The surface this binder covers on its target, a DUF488 domain-containing protein from Nitrospirota, is made mostly of loop. A stretch of charged and polar residues runs into a hydrophobic patch with a tryptophan, flanked by a tyrosine on a strand and by a helix bearing both positive and negative side chains. The binder is a helical miniprotein of 72 residues. All structures and changes in binding described here come from computer prediction, and none is a laboratory measurement.

Target sequence: MRLITRSFDNIPPEDQGYTVYAISTTKPQRYRDVTILWLFVPTYDAQIEYNKTKDSNKLNERMITILKHRASAIEDWVKSNSNAKICLVCWENLASCHRKLVADAIREAGEKAGVSVIVDIG

Starting binder: NEKEMFESMDKLGMKMYEVAQSENPEEDAKKLKEQGIDLEVKEMMGKYPKKAKKYFKKQGKPFEKIIEVLLQ

Predicted starting complex, target first:
Amino acid sequence: MRLITRSFDNIPPEDQGYTVYAISTTKPQRYRDVTILWLFVPTYDAQIEYNKTKDSNKLNERMITILKHRASAIEDWVKSNSNAKICLVCWENLASCHRKLVADAIREAGEKAGVSVIVDIG
Amino acid sequence: NEKEMFESMDKLGMKMYEVAQSENPEEDAKKLKEQGIDLEVKEMMGKYPKKAKKYFKKQGKPFEKIIEVLLQ
Repeated sequence: MRLITRSFDNIPPEDQGYTVYAISTTKPQRYRDVTILWLFVPTYDAQIEYNKTKDSNKLNERMITILKHRASAIEDWVKSNSNAKICLVCWENLASCHRKLVADAIREAGEKAGVSVIVDIG
Repeated sequence: NEKEMFESMDKLGMKMYEVAQSENPEEDAKKLKEQGIDLEVKEMMGKYPKKAKKYFKKQGKPFEKIIEVLLQ
């Protein structure tokens, strides 16, 4: 698997062959047709908590727990996509975007499943 | 219009995925049927069969299992 993470402003050109998924609950209007991959989106209650507090550190703590609970589903997803080129996108601000945590969870799942995962976090 | 289609898919996707990740996915999927979510899924599949099928497949096995329960 070749995995990259990017912001919505840095989606690679189509001819590079990446399948693009959003991992946020919202998308820019120009990217409304980008599929949200809900496996990597924070739970509804975590989103509501962040909207009230604006505490990015607390959202990241919640996301670590969320990804651990989803570990089996992530491993299945990695096995099903073992030969894929995938771009995960969220909003530009990396501090309010969990894409690094998601990339780390995918790498960890690949190690457990015996799937080579090449990761480029951007 | 196309904007409404993507918004509907994202709204349904969020609800179904919350159920797929719950402690009792099959029981919670039955609650979604009681709320009429199965009818919303069927309507979307009728209007946009190719896009809906691709959307469900891309979400993975836990999500596809919820779709199977909803459409029983």

At the outset, the binder's first helix lies across the target's loop residues K27, Q29, R32, D33, I36, W38 and L39 and reaches R70 on the target's helix. The binder's fourth helix meets the target's Y21, T35 and W38 and the backbone of I36. Each variant is built on the working design, the best so far, and compared with it. Swaps always name binder residues.

With F6→R, in the first helix, predicted affinity decreases. The phenylalanine ring rests against the target's R32 and D33, whereas arginine only grazes these two, K27 and T35. A flat ring probably suits this spot better than a flexible cation placed near two positive target residues. New contacts with the target's R70, A73 and D76 do not make up the difference, and F6 stays.

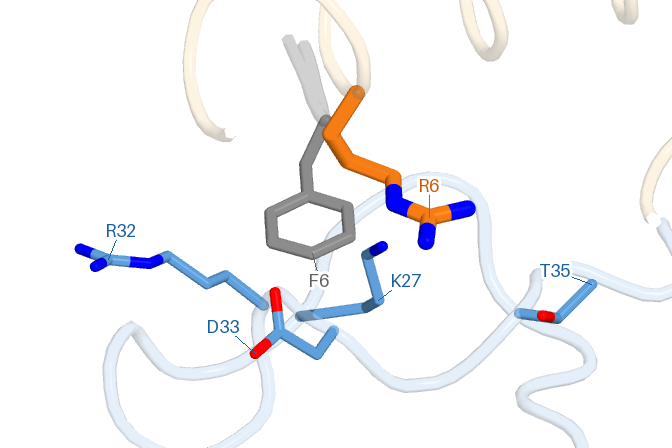
F6→R beside target K27, R32, D33 and T35, with the old side chain gray, the new one orange and the target's residues blue. These views use one predicted model apiece and draw its polar contacts as dashes; some don't hold up in repeat predictions, and the text doesn't count them.

Y17→Q, further along the same helix, leaves predicted affinity essentially unchanged. Tyrosine lies against the target's W38 and L39, and glutamine keeps only the W38 contact. This suggests that neither the aromatic ring nor its reach to L39 is essential. With nothing gained, the working design keeps tyrosine.

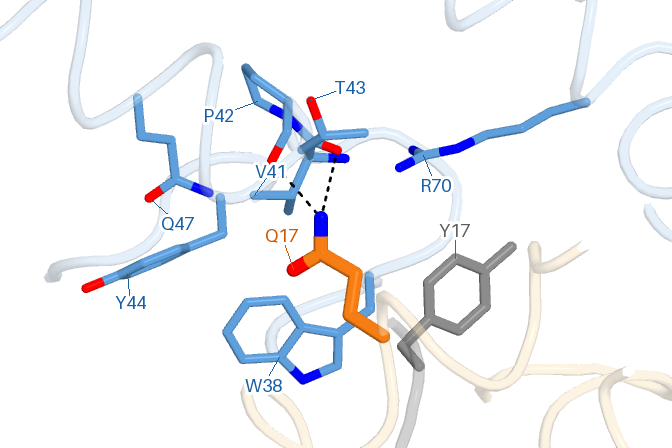
Y17→Q among target residues including W38, Y44 and R70.

The variant Q21→D, also in the first helix, is predicted to bind more tightly. Glutamine simply leans on the target's R70, while aspartate forms a salt bridge with it, a likely source of the gain. The binder's Y17 now meets R70 as well, and its K61 pairs with the target's D76. D21 enters the working design.

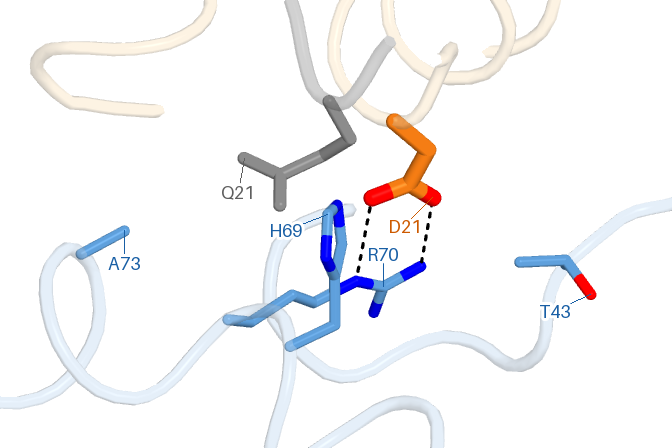
Q21→D with target T43, H69, R70 and A73.

For M14→F/K58→F, in the first and fourth helices, the predicted effect is strongly negative. In the working design M14 sits against the target's W38 and K58 against its Y21. With both replaced, the binder has no reliable modelled placement, so its new contacts cannot be read. Rigid rings may fit poorly where flexible chains lay, but the loss cannot be assigned to either swap alone. Both are discarded.

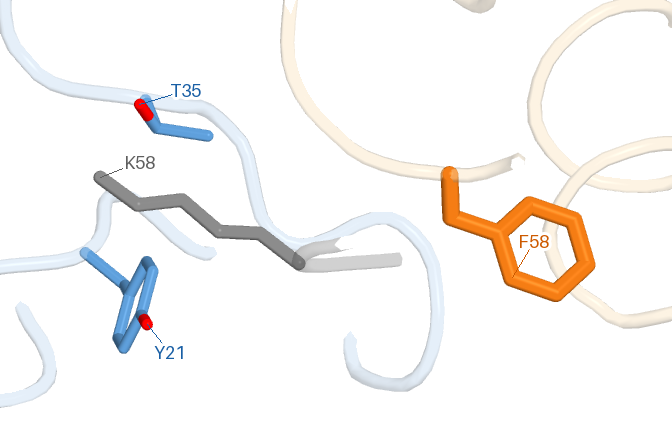
K58→F near target Y21 and T35, with the variant laid onto the earlier design's pose.

When K58→Q is made on its own, predicted affinity increases. Glutamine preserves lysine's contact with the target's Y21 and adds a hydrogen bond to it. An amide is a natural partner for a tyrosine hydroxyl, and that bond plausibly outweighs the contact lost between the binder's F63 and the target's W38. Q58 is carried forward.

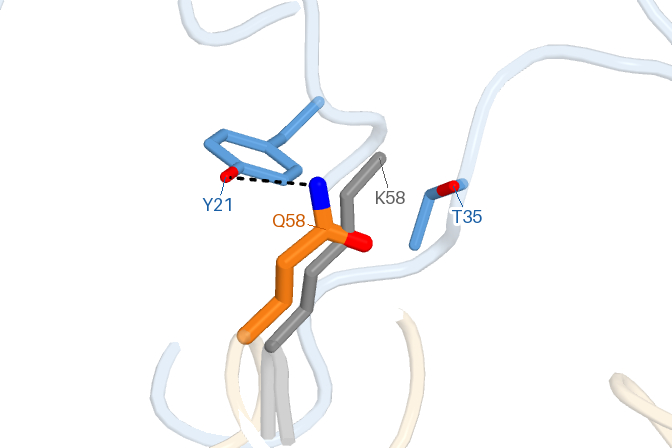
K58→Q with target Y21 and T35.

K61→P, in the fifth helix, gives a binder predicted to bind more weakly. Lysine reaches the target's D76, while proline makes no lasting contact with the target. Proline lacks both length and positive charge, and it may also strain the helix. Although the binder's Q58 gains a hydrogen bond to the target's T35, the swap is dropped.

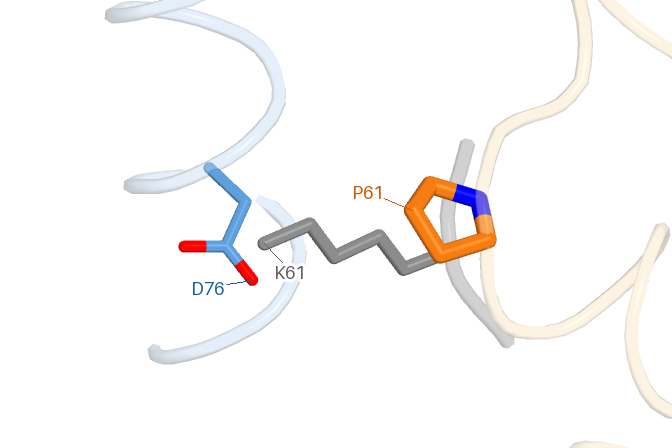
K61→P near target D76.

The predicted effect of D21→S is negative. Aspartate's salt bridge to the target's R70 gives way to the faintest of contacts. Serine is small and neutral, so it presumably cannot replace the attraction between a carboxylate and an arginine. The working design retains D21.

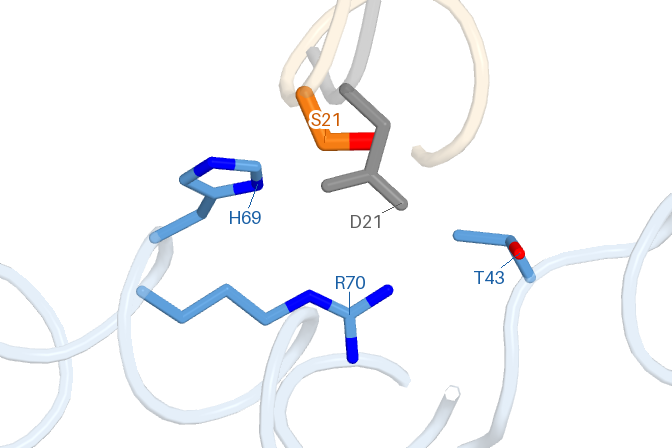
D21→S with target T43, H69 and R70.

With K61→D, predicted affinity decreases. In place of the lysine that lay against the target's D76, a second carboxylate now sits close to it, and repulsion is the likely consequence. Both replacements at this position remove a long, positive side chain from an acidic neighborhood. K61 remains.

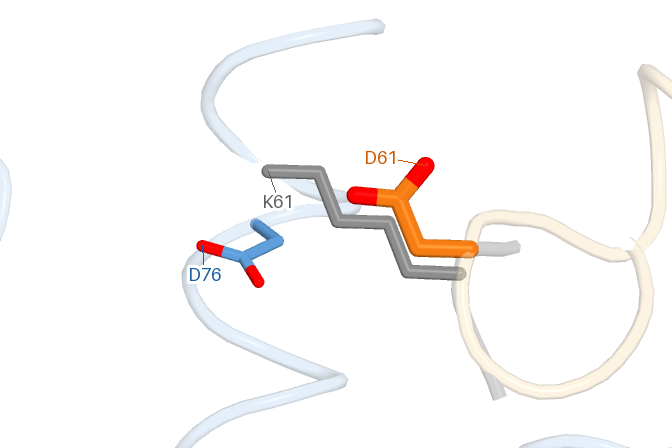
K61→D beside target D76.

The pair K3→E/P62→D, in the first and fifth helices, is predicted to bind more tightly. Glutamate keeps the contact that K3 has with the target's R32 in the working design, and adds a hydrogen bond to its Q29. A negative charge should also be more welcome than a positive one beside arginine. At position 62, proline's contact with the target's A73 dwindles to a light brush from aspartate, and the binder's K61 loses touch with the target's D76. The contacts point toward E3, but neither swap is tested separately. Both join the working design.

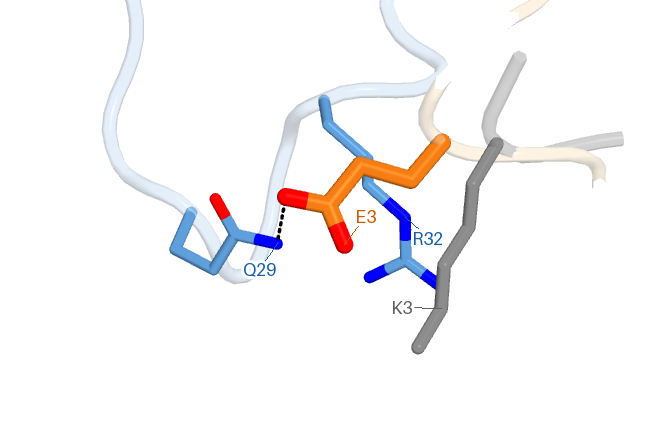
K3→E with target Q29 and R32.

D10→T/M14→L, one turn apart in the first helix, makes predicted affinity decrease sharply. D10 forms a salt bridge with the target's K27 and touches its I36, and threonine gives up both for a contact with W38. Leucine still meets the target's W38, as methionine did, though its branched shape may fit the ring differently. This variant alone cannot separate the lost charge from the altered shape, and neither swap is kept.

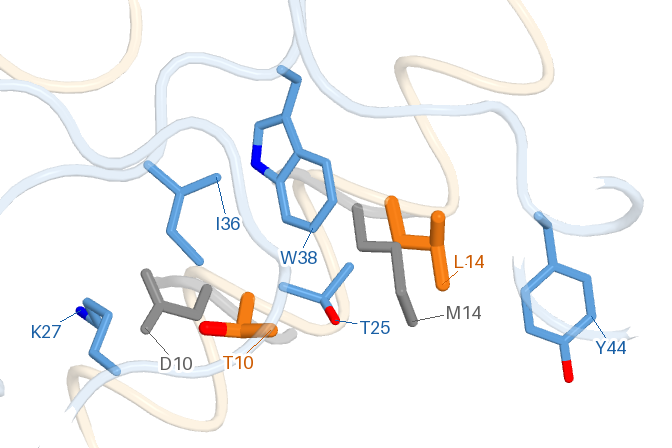
D10→T/M14→L among target T25, K27, I36, W38 and Y44.

Q59→E, in the fourth helix, is predicted to bind far more weakly. Glutamine hydrogen-bonds to the backbone of the target's I36 and W38 and lies against L37. With glutamate, the prediction settles on no dependable binding arrangement. The two side chains are almost the same size, but glutamate cannot donate a hydrogen bond and is costly to bury, which probably spoils the match to this backbone. Q59 is retained.

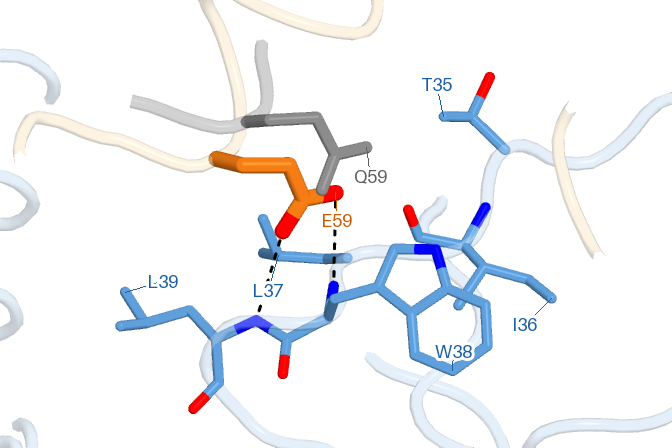
Q59→E with target residues T35 through L39.

For D10→R, the predicted effect is negative. Arginine touches the target's I36 and W38, but the salt bridge to K27 is gone, and the binder's E3 loses contact with the target's R32. Bringing a bulky positive side chain near the target's lysine may be what costs the variant. The working design keeps aspartate.

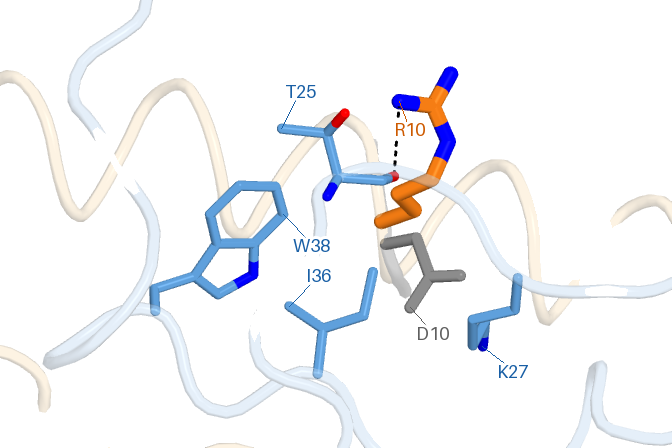
D10→R with target T25, K27, I36 and W38.

With Y17→M, predicted affinity increases. Tyrosine at this stage meets the target's W38, L39 and R70, and methionine keeps W38 and R70 while letting go of L39. Three other interactions return: the binder's Q58 bonds to the target's Y21, K61 meets D76, and F63 meets W38. A pliable nonpolar chain may let the whole binder settle better than either the tyrosine ring or the polar glutamine does. M17 is adopted.

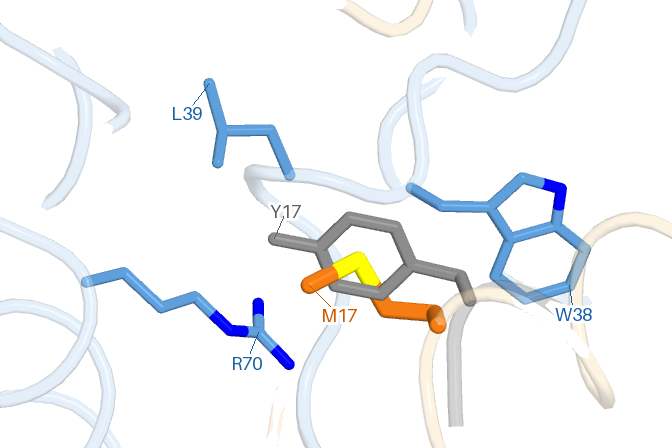
Y17→M with target W38, L39 and R70.

D21→S, now made in a design carrying E3, M17 and D62, has a strongly negative predicted effect. Serine trades the salt bridge for hydrogen bonds to the target's R70 and the backbone of H69. The binder's M17 shifts from the target's R70 to L39, and its E18 bonds to the backbone of the target's Y44, while Q58 loses its bond to Y21 and K61 leaves D76. In both backgrounds, then, serine seems a poor substitute for the charge, even when it finds hydrogen bonds. D21 stays.

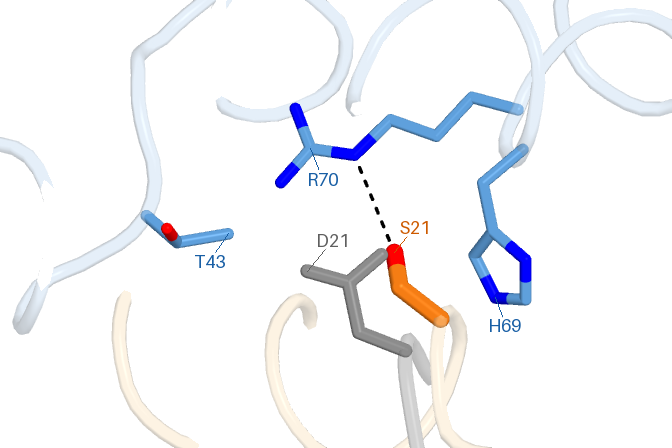
D21→S in the M17 design, with target T43, H69 and R70.

The variant G13→M, in the first helix, is predicted to bind much more weakly. Glycine scarcely reaches the target's W38, and methionine presses against it. The binder's D10, M14 and M17 pick up contacts with the target's W38, Y44 and V41 respectively, but E3 loses its bond to the target's Q29 and M17 leaves R70. The added bulk appears to push the helix out of its favored position, so glycine is kept.

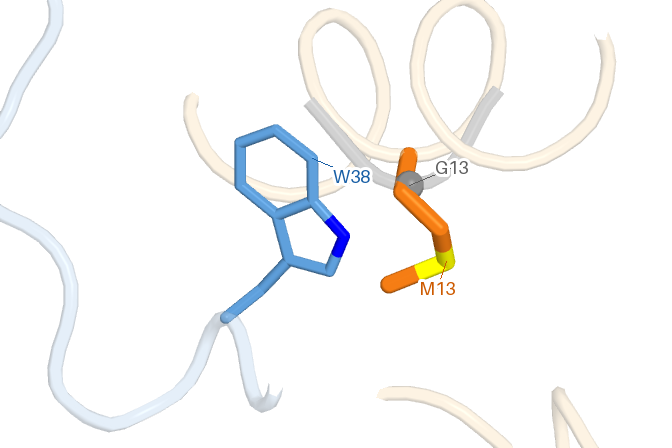
G13→M beside target W38.

D10→T alone makes no appreciable difference to predicted affinity. As before, threonine exchanges the salt bridge with the target's K27 and the contact with I36 for a contact with W38. The bridge therefore appears dispensable. This casts suspicion on M14→L in the earlier pair, although the background has changed since then and leucine is never tested alone. D10 is left in place.

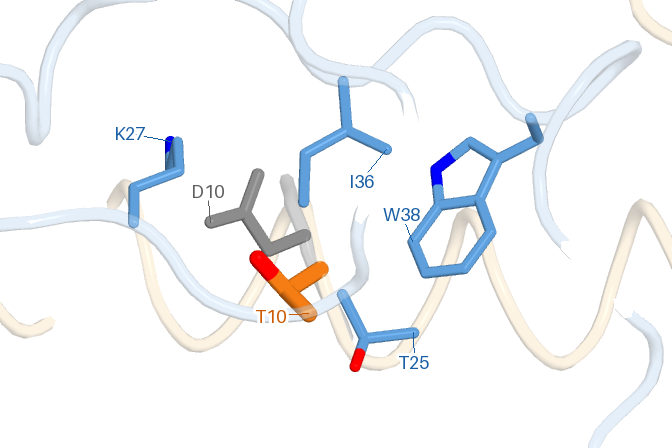
D10→T with target T25, K27, I36 and W38.

The best design overall carries K3→E/Y17→M/Q21→D/K58→Q/P62→D. It is predicted to bind far more tightly than the starting binder, and its interface is modelled with confidence.

Final binder: NEEEMFESMDKLGMKMMEVADSENPEEDAKKLKEQGIDLEVKEMMGKYPKKAKKYFKQQGKDFEKIIEVLLQ

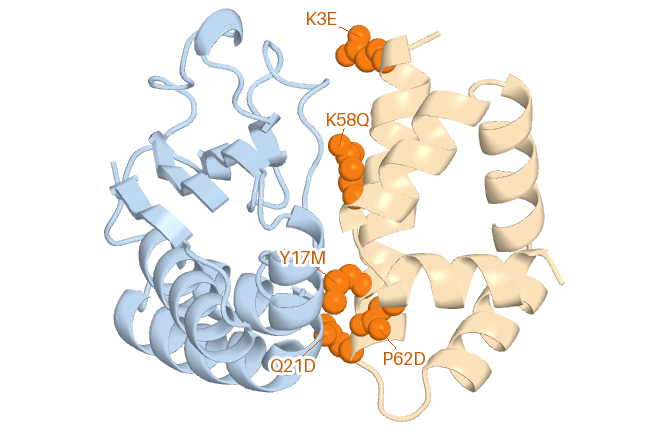
The whole final complex, with the target pale blue, the binder pale orange and the side chains that differ from the start shown as orange spheres.

The predictions favor a binder that fits closely around the target's W38 without crowding it. In the final design, the binder's M14, M17, Y55 and F63 all meet this tryptophan. Flexible methionine is preferred at 17, and position 13 does better as glycine than with a bulky chain. Methionine is also the safer choice at 14, although both replacements there came with a second swap. Nearby, the target's I36 and W38 backbone calls for a neutral amide at binder position 59, and its Y21 suits another glutamine at 58.

Around this center, the predictions favor aspartate at binder position 21 for the target's R70, lysine at 61 near its D76, and phenylalanine at 6 against its R32 and D33. E3, which bonds to the target's Q29, and D62 are supported only as a pair. Position 10 accepts either aspartate or threonine. The swaps to avoid are arginine at 6 or 10, serine at 21, glutamate at 59, aspartate or proline at 61, and added bulk at 13, even where they create new contacts.